# Fitting a nanobody to the helical face of a response regulator

A surface that mixes hydrocarbon with charge makes two demands on a binder: it must cover the nonpolar groups while leaving the polar ones access to water or a hydrogen-bonding partner. The site studied here, on a response regulator from Acidobacteriota (possibly one domain of the protein), posed this problem across its helices and adjoining loops.

Target sequence: MIPVKCLIADDADGARELLRYVLEGQEIEVIEARDGQEAIDLALEHTPDFVILDIGMPKVDGFGVVSALRGMQIFNATPILALTAASGDLNRRDFEKAGFTAWLPKPIRPAIIRQALADFTC

Starting nanobody: QVKLEESGGGLVQAGRSLRLSCAASEHTFEDAVLGWFRQAPGKERESVAVISGSKGSTSYADSVKGRFTISRDNAKKTLYLQMNSLKPEDTAVYYCAALDTRRNHEWSWGQGTQVTVSS

Folding the sequences together gives this model.
């Protein structure tokens, strides 16, 4: 059986460690990227089943990454979740228009991540 | 703004090869995510092959794996698609596309070049 793969992209080491902990607790294989360029490379190489992106990454930000992935049919149905700081990033329609499936607030909380995973994995 | 011009399309018999070229006009070509897309009559445009700007990571549609090869020449600012073992099902307008990493939000598209594969 091939395990579910998630690409996580965040330039903050602590944030990635927390995400990995929660995801591996759900037996999900984790692929880690530290910036948006790396996220695109790893998504092309590994074809993850879903993606979690910090918006404020260096080089290529989360909007750039989602634009690249949604340009390809293989990623049309792939859940892509945005990690966003603060209330200034709460415009749901902007995230949906960019191609995100959902958004999650920072700081990252395990219970919120687990709930989001349950919503996508029925 | 990236300007893209495709060339190399035409009429070819099944089993033969074609090489498509796409000339880009922008200094940021090396950082761009580049791709070949195609649209057959009555169908939606689909990705054929994509190549990243950083490591040159590639992704191919299942229907072309092993037959098509995407490559880039950063010195000439040119993207290529080598199409071997062509099938009638490959008949489409082929588009070159680039994602401008400085803007992060928009793909730029060429005008397209027709490829027709006859049996």
């Amino acid at each position: 059986m091939i395990p579910v793969k998630c690409l996580i992209a965040d330039d903050a080491d602590g944030a990635r460690e927390l995400l990995r902990y929660v995801l591996e607790g759900q037996e999900i294989e984790v692929i880690e990227a530290r910036d948006g360029q790396e996220a695109i490379d790893l998504a092309l190489e590994h074809t993850p089943d879903f993606v979690i992106l910090d918006i404020g990454m260096p080089k290529v930000d989360g909007f750039g990454v989602v634009s690249a992935l949604r340009g390809m049919q293989i990623f049309n149905a792939t859940p892509i979740l945005a990690l966003t700081a603060a209330s200034g990033d709460l415009n749901r329609r902007d995230f949906e228009k960019a191609g995100f499936t959902a958004w999650l607030p920072k700081p990252i909380r395990p219970a919120i991540i687990r709930q989001a995973l349950a919503d996508f994995t029925c | 703004q990236v300007k893209l011009e495709e060339s190399g399309g035409g009429l070819v018999q099944a089993g033969r090869s074609l090489r498509l070229s796409c000339a880009a006009s922008e200094h940021t070509f090396e950082d761009a995510v580049l791709g070949w897309f195609r649209q057959a009559p009555g169908k939606e445009r689909e990705s054929v092959a994509v190549i990243s700007g950083s490591k040159g990571s590639t992704s191919y549609a299942d229907s072309v794996k092993g037959r098509f090869t995407i490559s880039r020449d950063n010195a000439k600012k040119t993207l290529y698609l080598q199409m071997n073992s062509l099938k009638p099902e490959d008949t489409a307008v082929y588009y070159c596309a680039a994602l401008d990493t400085r803007r992060n939000h928009e793909w730029s598209w060429g005008q397209g070049t027709q490829v027709t594969v006859s049996s």

All structures and changes in binding were computed, and none was tested experimentally. Residues are numbered sequentially along each chain, not by an antibody scheme. Every mutation was in the nanobody, and each variant was compared with the reference, the best design up to that point.

## 1. Lys55→Arg and Ser57→Gly

In the binder's CDR2 loop, Lys55 lay against target Asp41, while Ser57 touched target Asp41, Leu44 and Glu45 and hydrogen-bonded to the last. The variant was predicted to bind much more weakly. It could not be placed reliably on the target, so no contacts explained the loss.

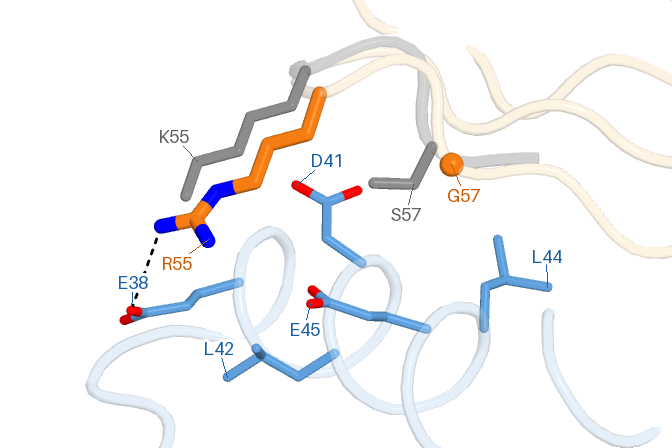
Lys55→Arg and Ser57→Gly, with old side chains in gray, new ones in orange and target residues, including Asp41, Leu44 and Glu45, in blue. Each close-up shows one of several predicted models, with close polar atoms joined by dashes; the text counts only contacts that most of the models share.

## 2. Ser57→Asp and Leu99→Glu

Ser57 sat beside target Asp41 and Glu45, and Leu99, in CDR3, rested on target Ser67 and Ala68. Predicted affinity was far lower, and no dependable complex emerged. Asp57 may have been repelled by the target's carboxylates, or Glu99 may have been costly to bury.

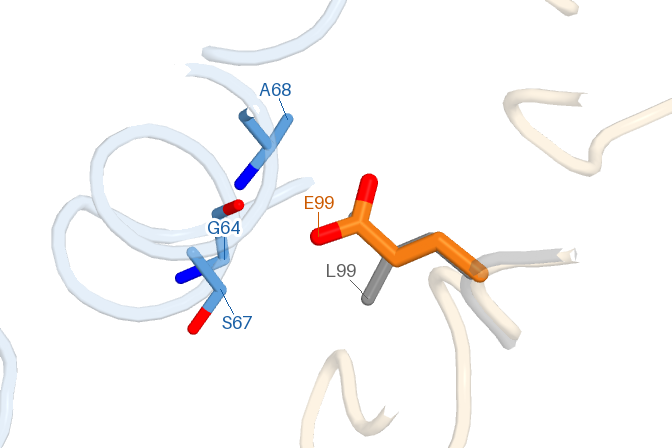
Leu99→Glu, overlaid on the reference pose, near target Gly64, Ser67 and Ala68.

## 3. Ser52→Glu and Leu99→Tyr

Ser52, in CDR2, formed a hydrogen bond with target Asp41, and Leu99 covered target Ser67 and Ala68. The predicted effect was strongly negative, and the binding geometry was uncertain. Repulsion between Glu52 and target Asp41 was one plausible cause, and the bulk of the tyrosine was another.

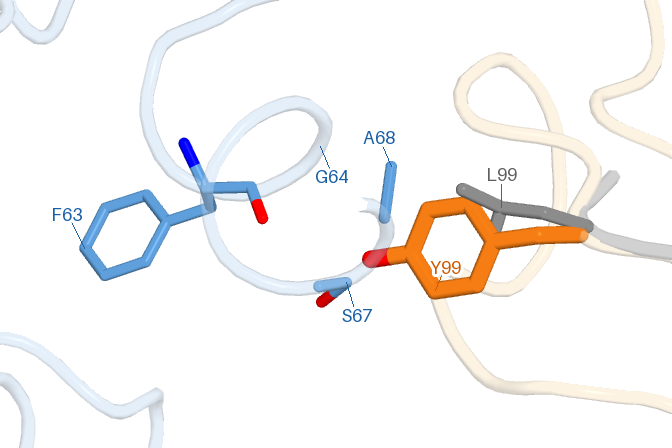
Leu99→Tyr, overlaid on the reference pose, near target Phe63, Gly64, Ser67 and Ala68.

## 4. Ala32→Tyr and Thr101→Pro

Ala32, in CDR1, had no consistent contact with the target, and Thr101, in CDR3, touched target Val60. This variant was predicted to bind more tightly and became the reference, carrying both mutations forward.

Pro101 kept the contact with target Val60 and added Ile40 and Gly64, whereas Tyr32 found no lasting partner. Proline's compact, nonpolar ring probably suited this patch and may also have stiffened the loop. The contacts pointed to proline, but neither mutation was tested alone.

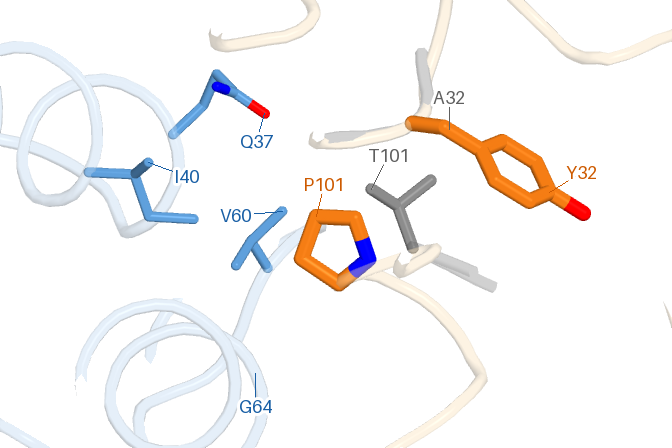
Thr101→Pro and Ala32→Tyr with target Gln37, Ile40, Val60 and Gly64.

## 5. Leu99→Met and His105→Val

Leu99 lay on target Ser67 and Ala68. His105, also in CDR3, touched target Phe63 and made a backbone hydrogen bond to target Ser67. The pair of mutations was predicted to be harmful.

Met99 retained leucine's partners. Val105 kept the backbone bond but no longer reached target Phe63, and the binder's framework Ser47 lost its contact with target Met72 and a hydrogen bond to Gln73. Valine may have been too short to replace histidine against the aromatic ring, although methionine could also have contributed.

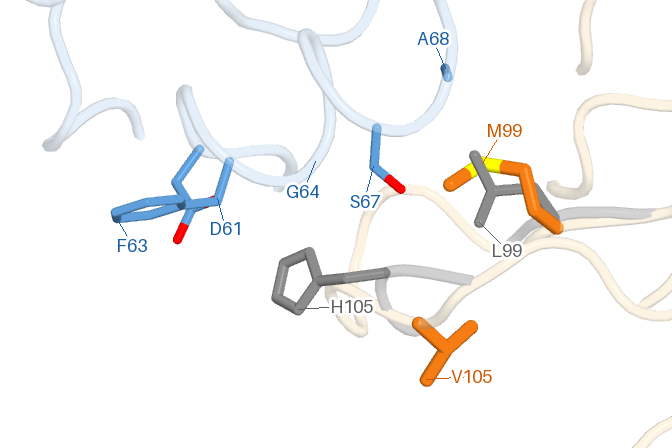
Leu99→Met and His105→Val with target Phe63, Ser67 and Ala68.

## 6. Ser54→Tyr

Ser54, in CDR2, touched target Gln37 and hydrogen-bonded to target Asp41. Predicted affinity was essentially unchanged, and the reference was kept.

Tyr54 spread across target Gln37, Glu38 and Asp41 without serine's hydrogen bond. Binder Lys55 and Ser57 gained bonds to target Asp41, while Ser57 let go of target Glu45. The gains and losses apparently cancelled.

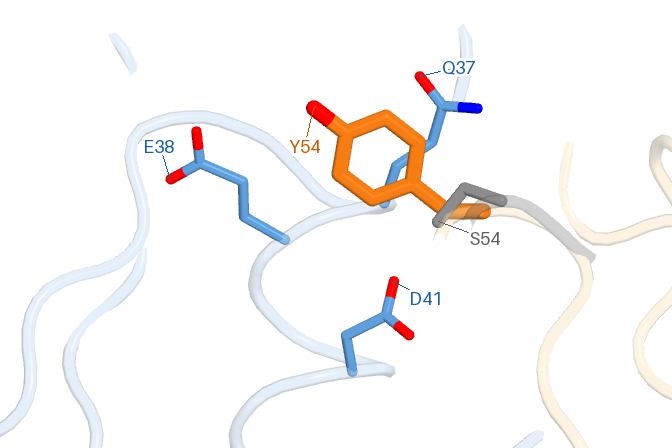
Ser54→Tyr with target Gln37, Glu38 and Asp41.

## 7. Val50→Ile and Leu99→Tyr

Val50, in CDR2, met target Met72, and Leu99 met target Ser67 and Ala68. The variant was expected to be a much weaker binder.

Both new residues kept those contacts. Ile50 also reached target Leu44, and Tyr99 hydrogen-bonded to the backbone of target Gly64. However, binder Ser47 lost its contact with target Met72 and both bonds to Gln73. The larger side chains may have shifted the nanobody, making local gains at the expense of the overall fit.

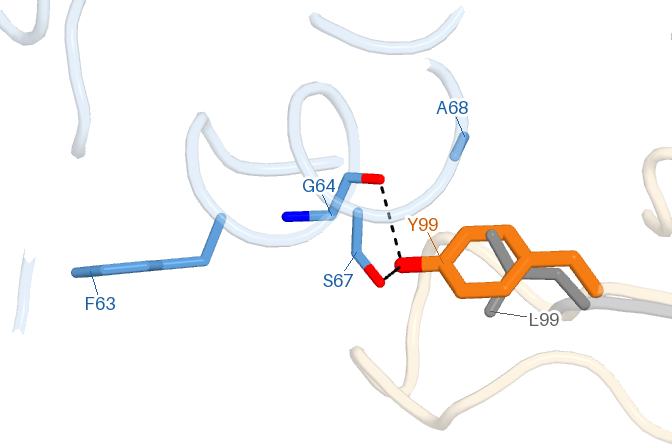
Leu99→Tyr with target Phe63, Gly64, Ser67 and Ala68.

## 8. Lys55→Gly

Lys55 rested against target Asp41. Removing its side chain had a negative predicted effect. Gly55 only grazed that aspartate, and binder Ser57 lost its hold on target Glu45. Lysine's charge may have complemented this acidic stretch, or glycine may have loosened the loop. Charge alone had not been enough in variant 1, which paired arginine here with a nearby glycine.

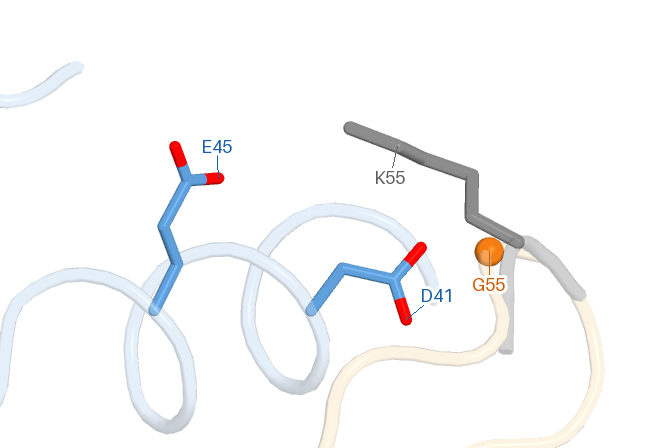
Lys55→Gly with target Asp41 and Glu45.

## 9. Gly53→Leu and Ser57→Tyr

Gly53, in CDR2, only brushed target Gln37, while Ser57 engaged target Asp41, Leu44 and Glu45. Together the mutations were predicted to be very harmful.

Tyr57 preserved serine's contacts, including the hydrogen bond, and Leu53 had no stable partner. Binder His105 gained a bond to target Asp61, but binder Ser47 lost both bonds to target Gln73. These distant changes suggested an altered seating of the nanobody, without showing which mutation caused it.

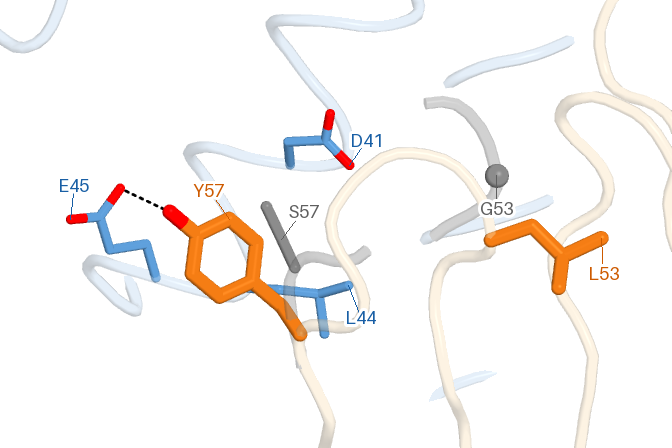
Ser57→Tyr and Gly53→Leu with target Asp41, Leu44 and Glu45.

## 10. Ser52→Leu

Ser52 hydrogen-bonded to target Asp41, which a leucine side chain cannot do. Predicted affinity was higher, and Leu52 joined Tyr32 and Pro101 in the new reference.

Leu52 settled against target Ile40 and Leu44, one helical turn apart. Binder Ser59 gained target Met72, while binder Val33 lost target Ile40. Binder Ser47 exchanged its hydrogen bonds to target Gln73 for packing against it and a bond to the backbone of target Gly71. Covering two aliphatic side chains was probably worth more than a hydrogen bond that water could also supply.

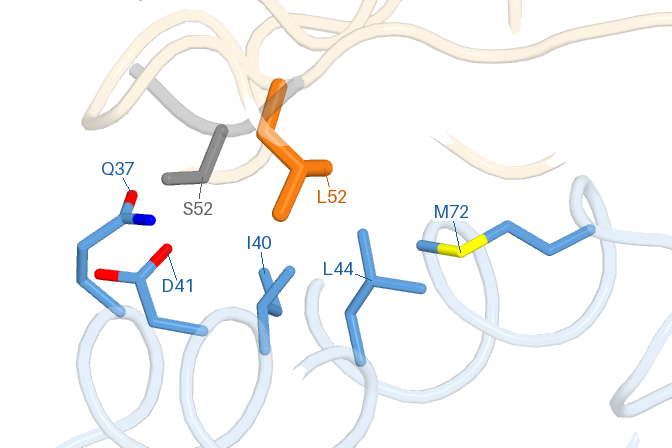
Ser52→Leu with target Ile40, Asp41, Leu44 and Met72.

## 11. Thr58→Trp and Ser59→Phe

At the end of CDR2, Thr58 scarcely reached target Leu44, and Ser59 lay against target Leu44 and Met72. The variant was predicted to bind far more weakly, with no credible bound arrangement. Two aromatic side chains may have needed more room than this part of the interface offered.

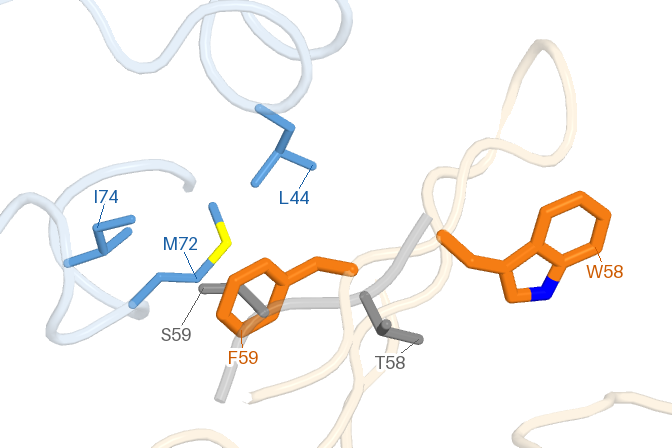
Ser59→Phe and Thr58→Trp with target Leu44, Met72 and Ile74.

## 12. Ser57→Tyr and His105→Asp

In this reference, Ser57 only skimmed target Leu44. His105 touched target Asp61 and Phe63, with hydrogen bonds to Asp61 and, through its own backbone, Ser67. Predicted affinity fell sharply, and the complex could not be modelled with confidence. Asp105 would probably have been repelled by target Asp61, though the tyrosine may have added to the loss.

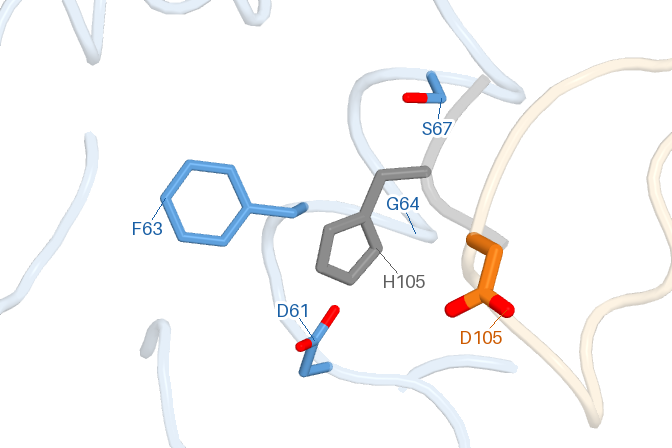
His105→Asp, overlaid on the reference pose, near target Asp61, Phe63 and Ser67.

## 13. Ser59→Asn and Arg102→Val

Ser59 touched target Leu44 and Met72, and Arg102, in CDR3, leaned on target Val60. The result was expected to be a weaker binder.

Asn59 kept serine's partners and added target Ile74 and a hydrogen bond to the backbone of target Gln73. Val102 made only glancing contact with target Lys59 and Val60. Losing arginine's reach or enlarging position 59 could have outweighed the added contacts.

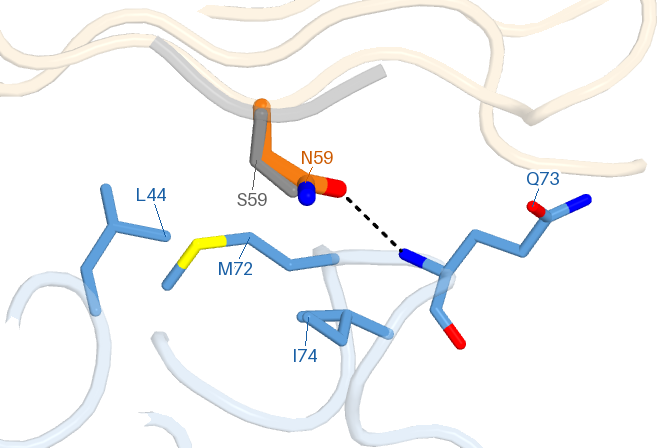
Ser59→Asn with target Leu44, Met72, Gln73 and Ile74.

## 14. Val50→Asp and Ser57→Tyr

Val50 sat against target Met72, while Ser57 had marginal contact with target Leu44. The predicted effect was large and negative, and no reliable placement was found. Burying a carboxylate against methionine was a likely penalty, but it could not be separated from the effect of tyrosine.

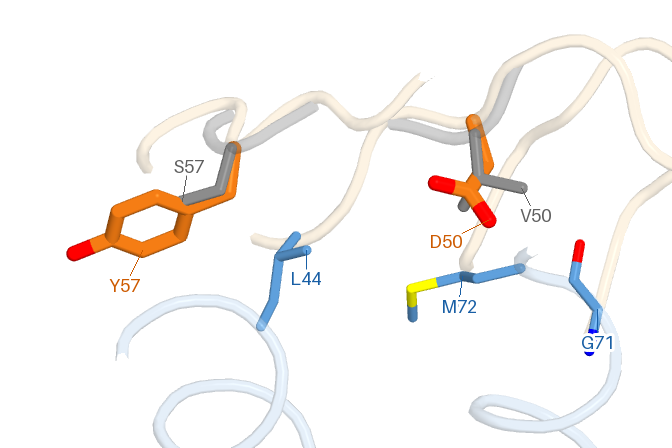
Val50→Asp and Ser57→Tyr, overlaid on the reference pose, near target Leu44, Gly71 and Met72.

## 15. Ser57→Tyr

Ser57, lightly touching target Leu44, was now mutated alone. The variant was predicted to bind more weakly. Tyr57 lay against target Asp41 and Leu44, so lost contacts did not explain the result. The penalty was smaller than in variants 12 and 14, implying that Asp105 and Asp50 had each done further harm.

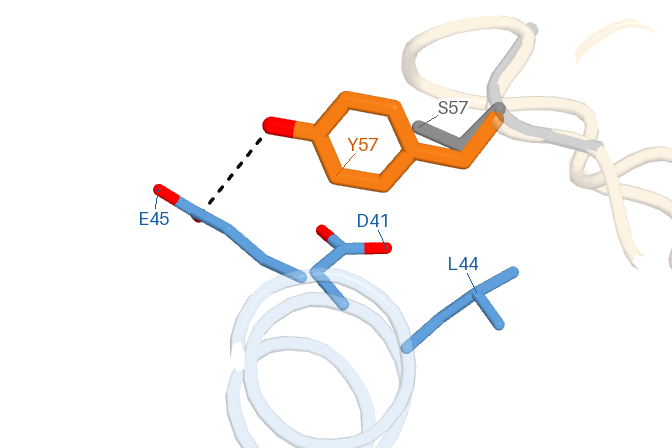
Ser57→Tyr with target Asp41, Leu44 and Glu45.

## 16. Val33→Met and Pro101→Asp

Val33, in CDR1, just grazed target Ala68, and Pro101 covered target Ile40, Val60 and Gly64. Predicted affinity was much lower, with no trustworthy model of the complex. Aspartate removed proline's rigidity and probably suited the nonpolar patch poorly, while the longer methionine may also have interfered.

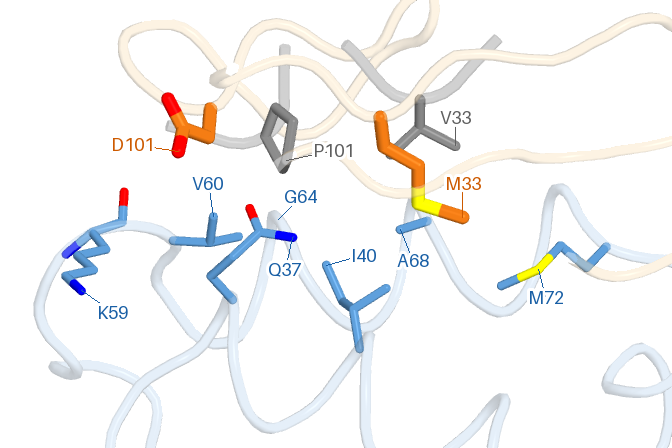
Pro101→Asp and Val33→Met with target Ile40, Val60, Gly64 and Ala68.

## 17. Ser59→Phe

Ser59 adjoined two hydrophobic target residues, Leu44 and Met72. On its own, phenylalanine was predicted to be very harmful.

Phe59 left target Leu44 and lay against Met72, Gln73 and Ile74. Binder Ser47 and Ala61 stopped packing against target Gln73, although Ser47 gained a bond to its backbone, and binder His105 lost its packing with target Asp61. The ring probably displaced its neighbors, and it may have accounted for much of the loss in variant 11.

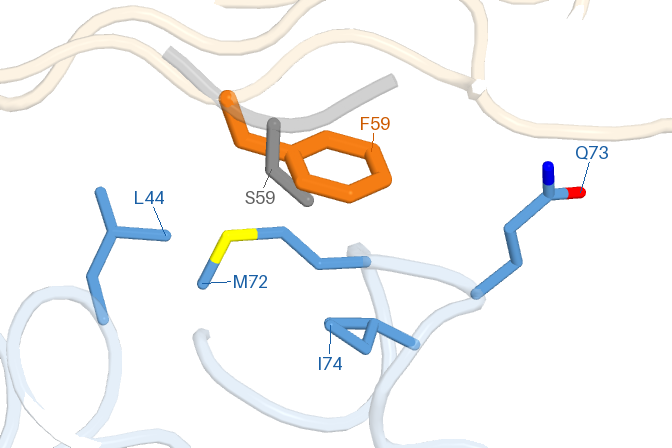
Ser59→Phe with target Leu44, Met72, Gln73 and Ile74.

## 18. Ser54→Tyr

With Leu52 in place, Ser54 hydrogen-bonded to both Gln37 and Asp41 of the target. The mutation was predicted to be harmless but no improvement, so serine stayed. Tyr54 lay against both residues and kept a bond to target Asp41. As in variant 6, the position seemed to have room for a ring without profiting from it.

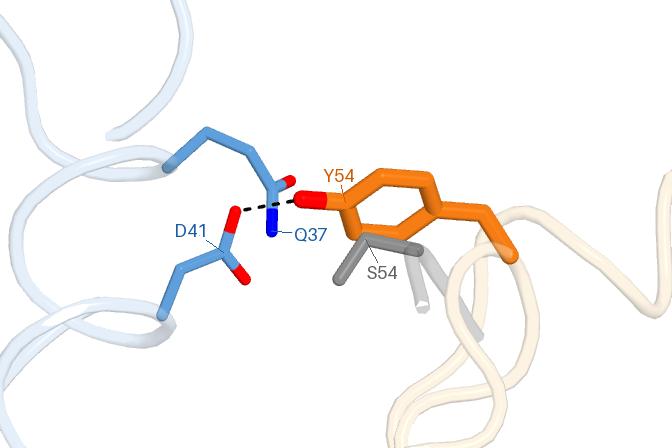
Ser54→Tyr with target Gln37 and Asp41.

## What this target wants from a binder

The best design was variant 10, carrying Ala32→Tyr, Ser52→Leu and Thr101→Pro. Its interface was modelled with confidence, and it was predicted to bind far more tightly than the starting nanobody.

Final sequence: QVKLEESGGGLVQAGRSLRLSCAASEHTFEDYVLGWFRQAPGKERESVAVILGSKGSTSYADSVKGRFTISRDNAKKTLYLQMNSLKPEDTAVYYCAALDPRRNHEWSWGQGTQVTVSS

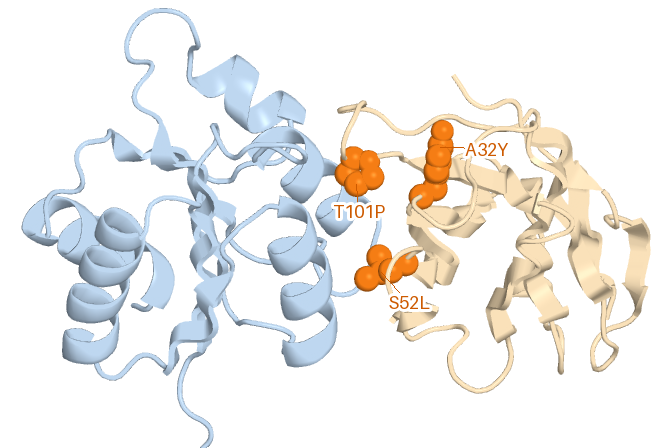
The final complex, with the target in pale blue, the binder in pale orange and side chains that differ from the start as orange spheres.

The predictions favored moderately sized, nonpolar side chains over the target's hydrophobic patches: Leu52 on Ile40 and Leu44, Pro101 on Ile40, Val60 and Gly64, Val50 on Met72, and Leu99 on Ala68 and neighboring Ser67. Of these, only Leu52 was isolated by a single mutation.

Polar and aromatic binder residues completed the modelled interface. Ser54 bonded to target Gln37 and Asp41, His105 engaged target Asp61, Phe63 and Ser67, and Trp107 met target Ser67 and Gly71. Framework Phe37, Ser47 and Ala61 held the target around Gly71 and Gln73. The predictions also favored keeping small serines at 57 and 59 and, where tested, lysine over glycine at 55, while position 54 accepted serine or tyrosine.

They argued against aromatic rings at 57 and 59, and probably at 99. New carboxylates were also disfavored at this partly acidic, partly hydrophobic site: every variant that introduced one had much lower predicted affinity, although each carried a second mutation. Extra contacts alone were a poor guide, since larger side chains often gained them while the fit suffered elsewhere.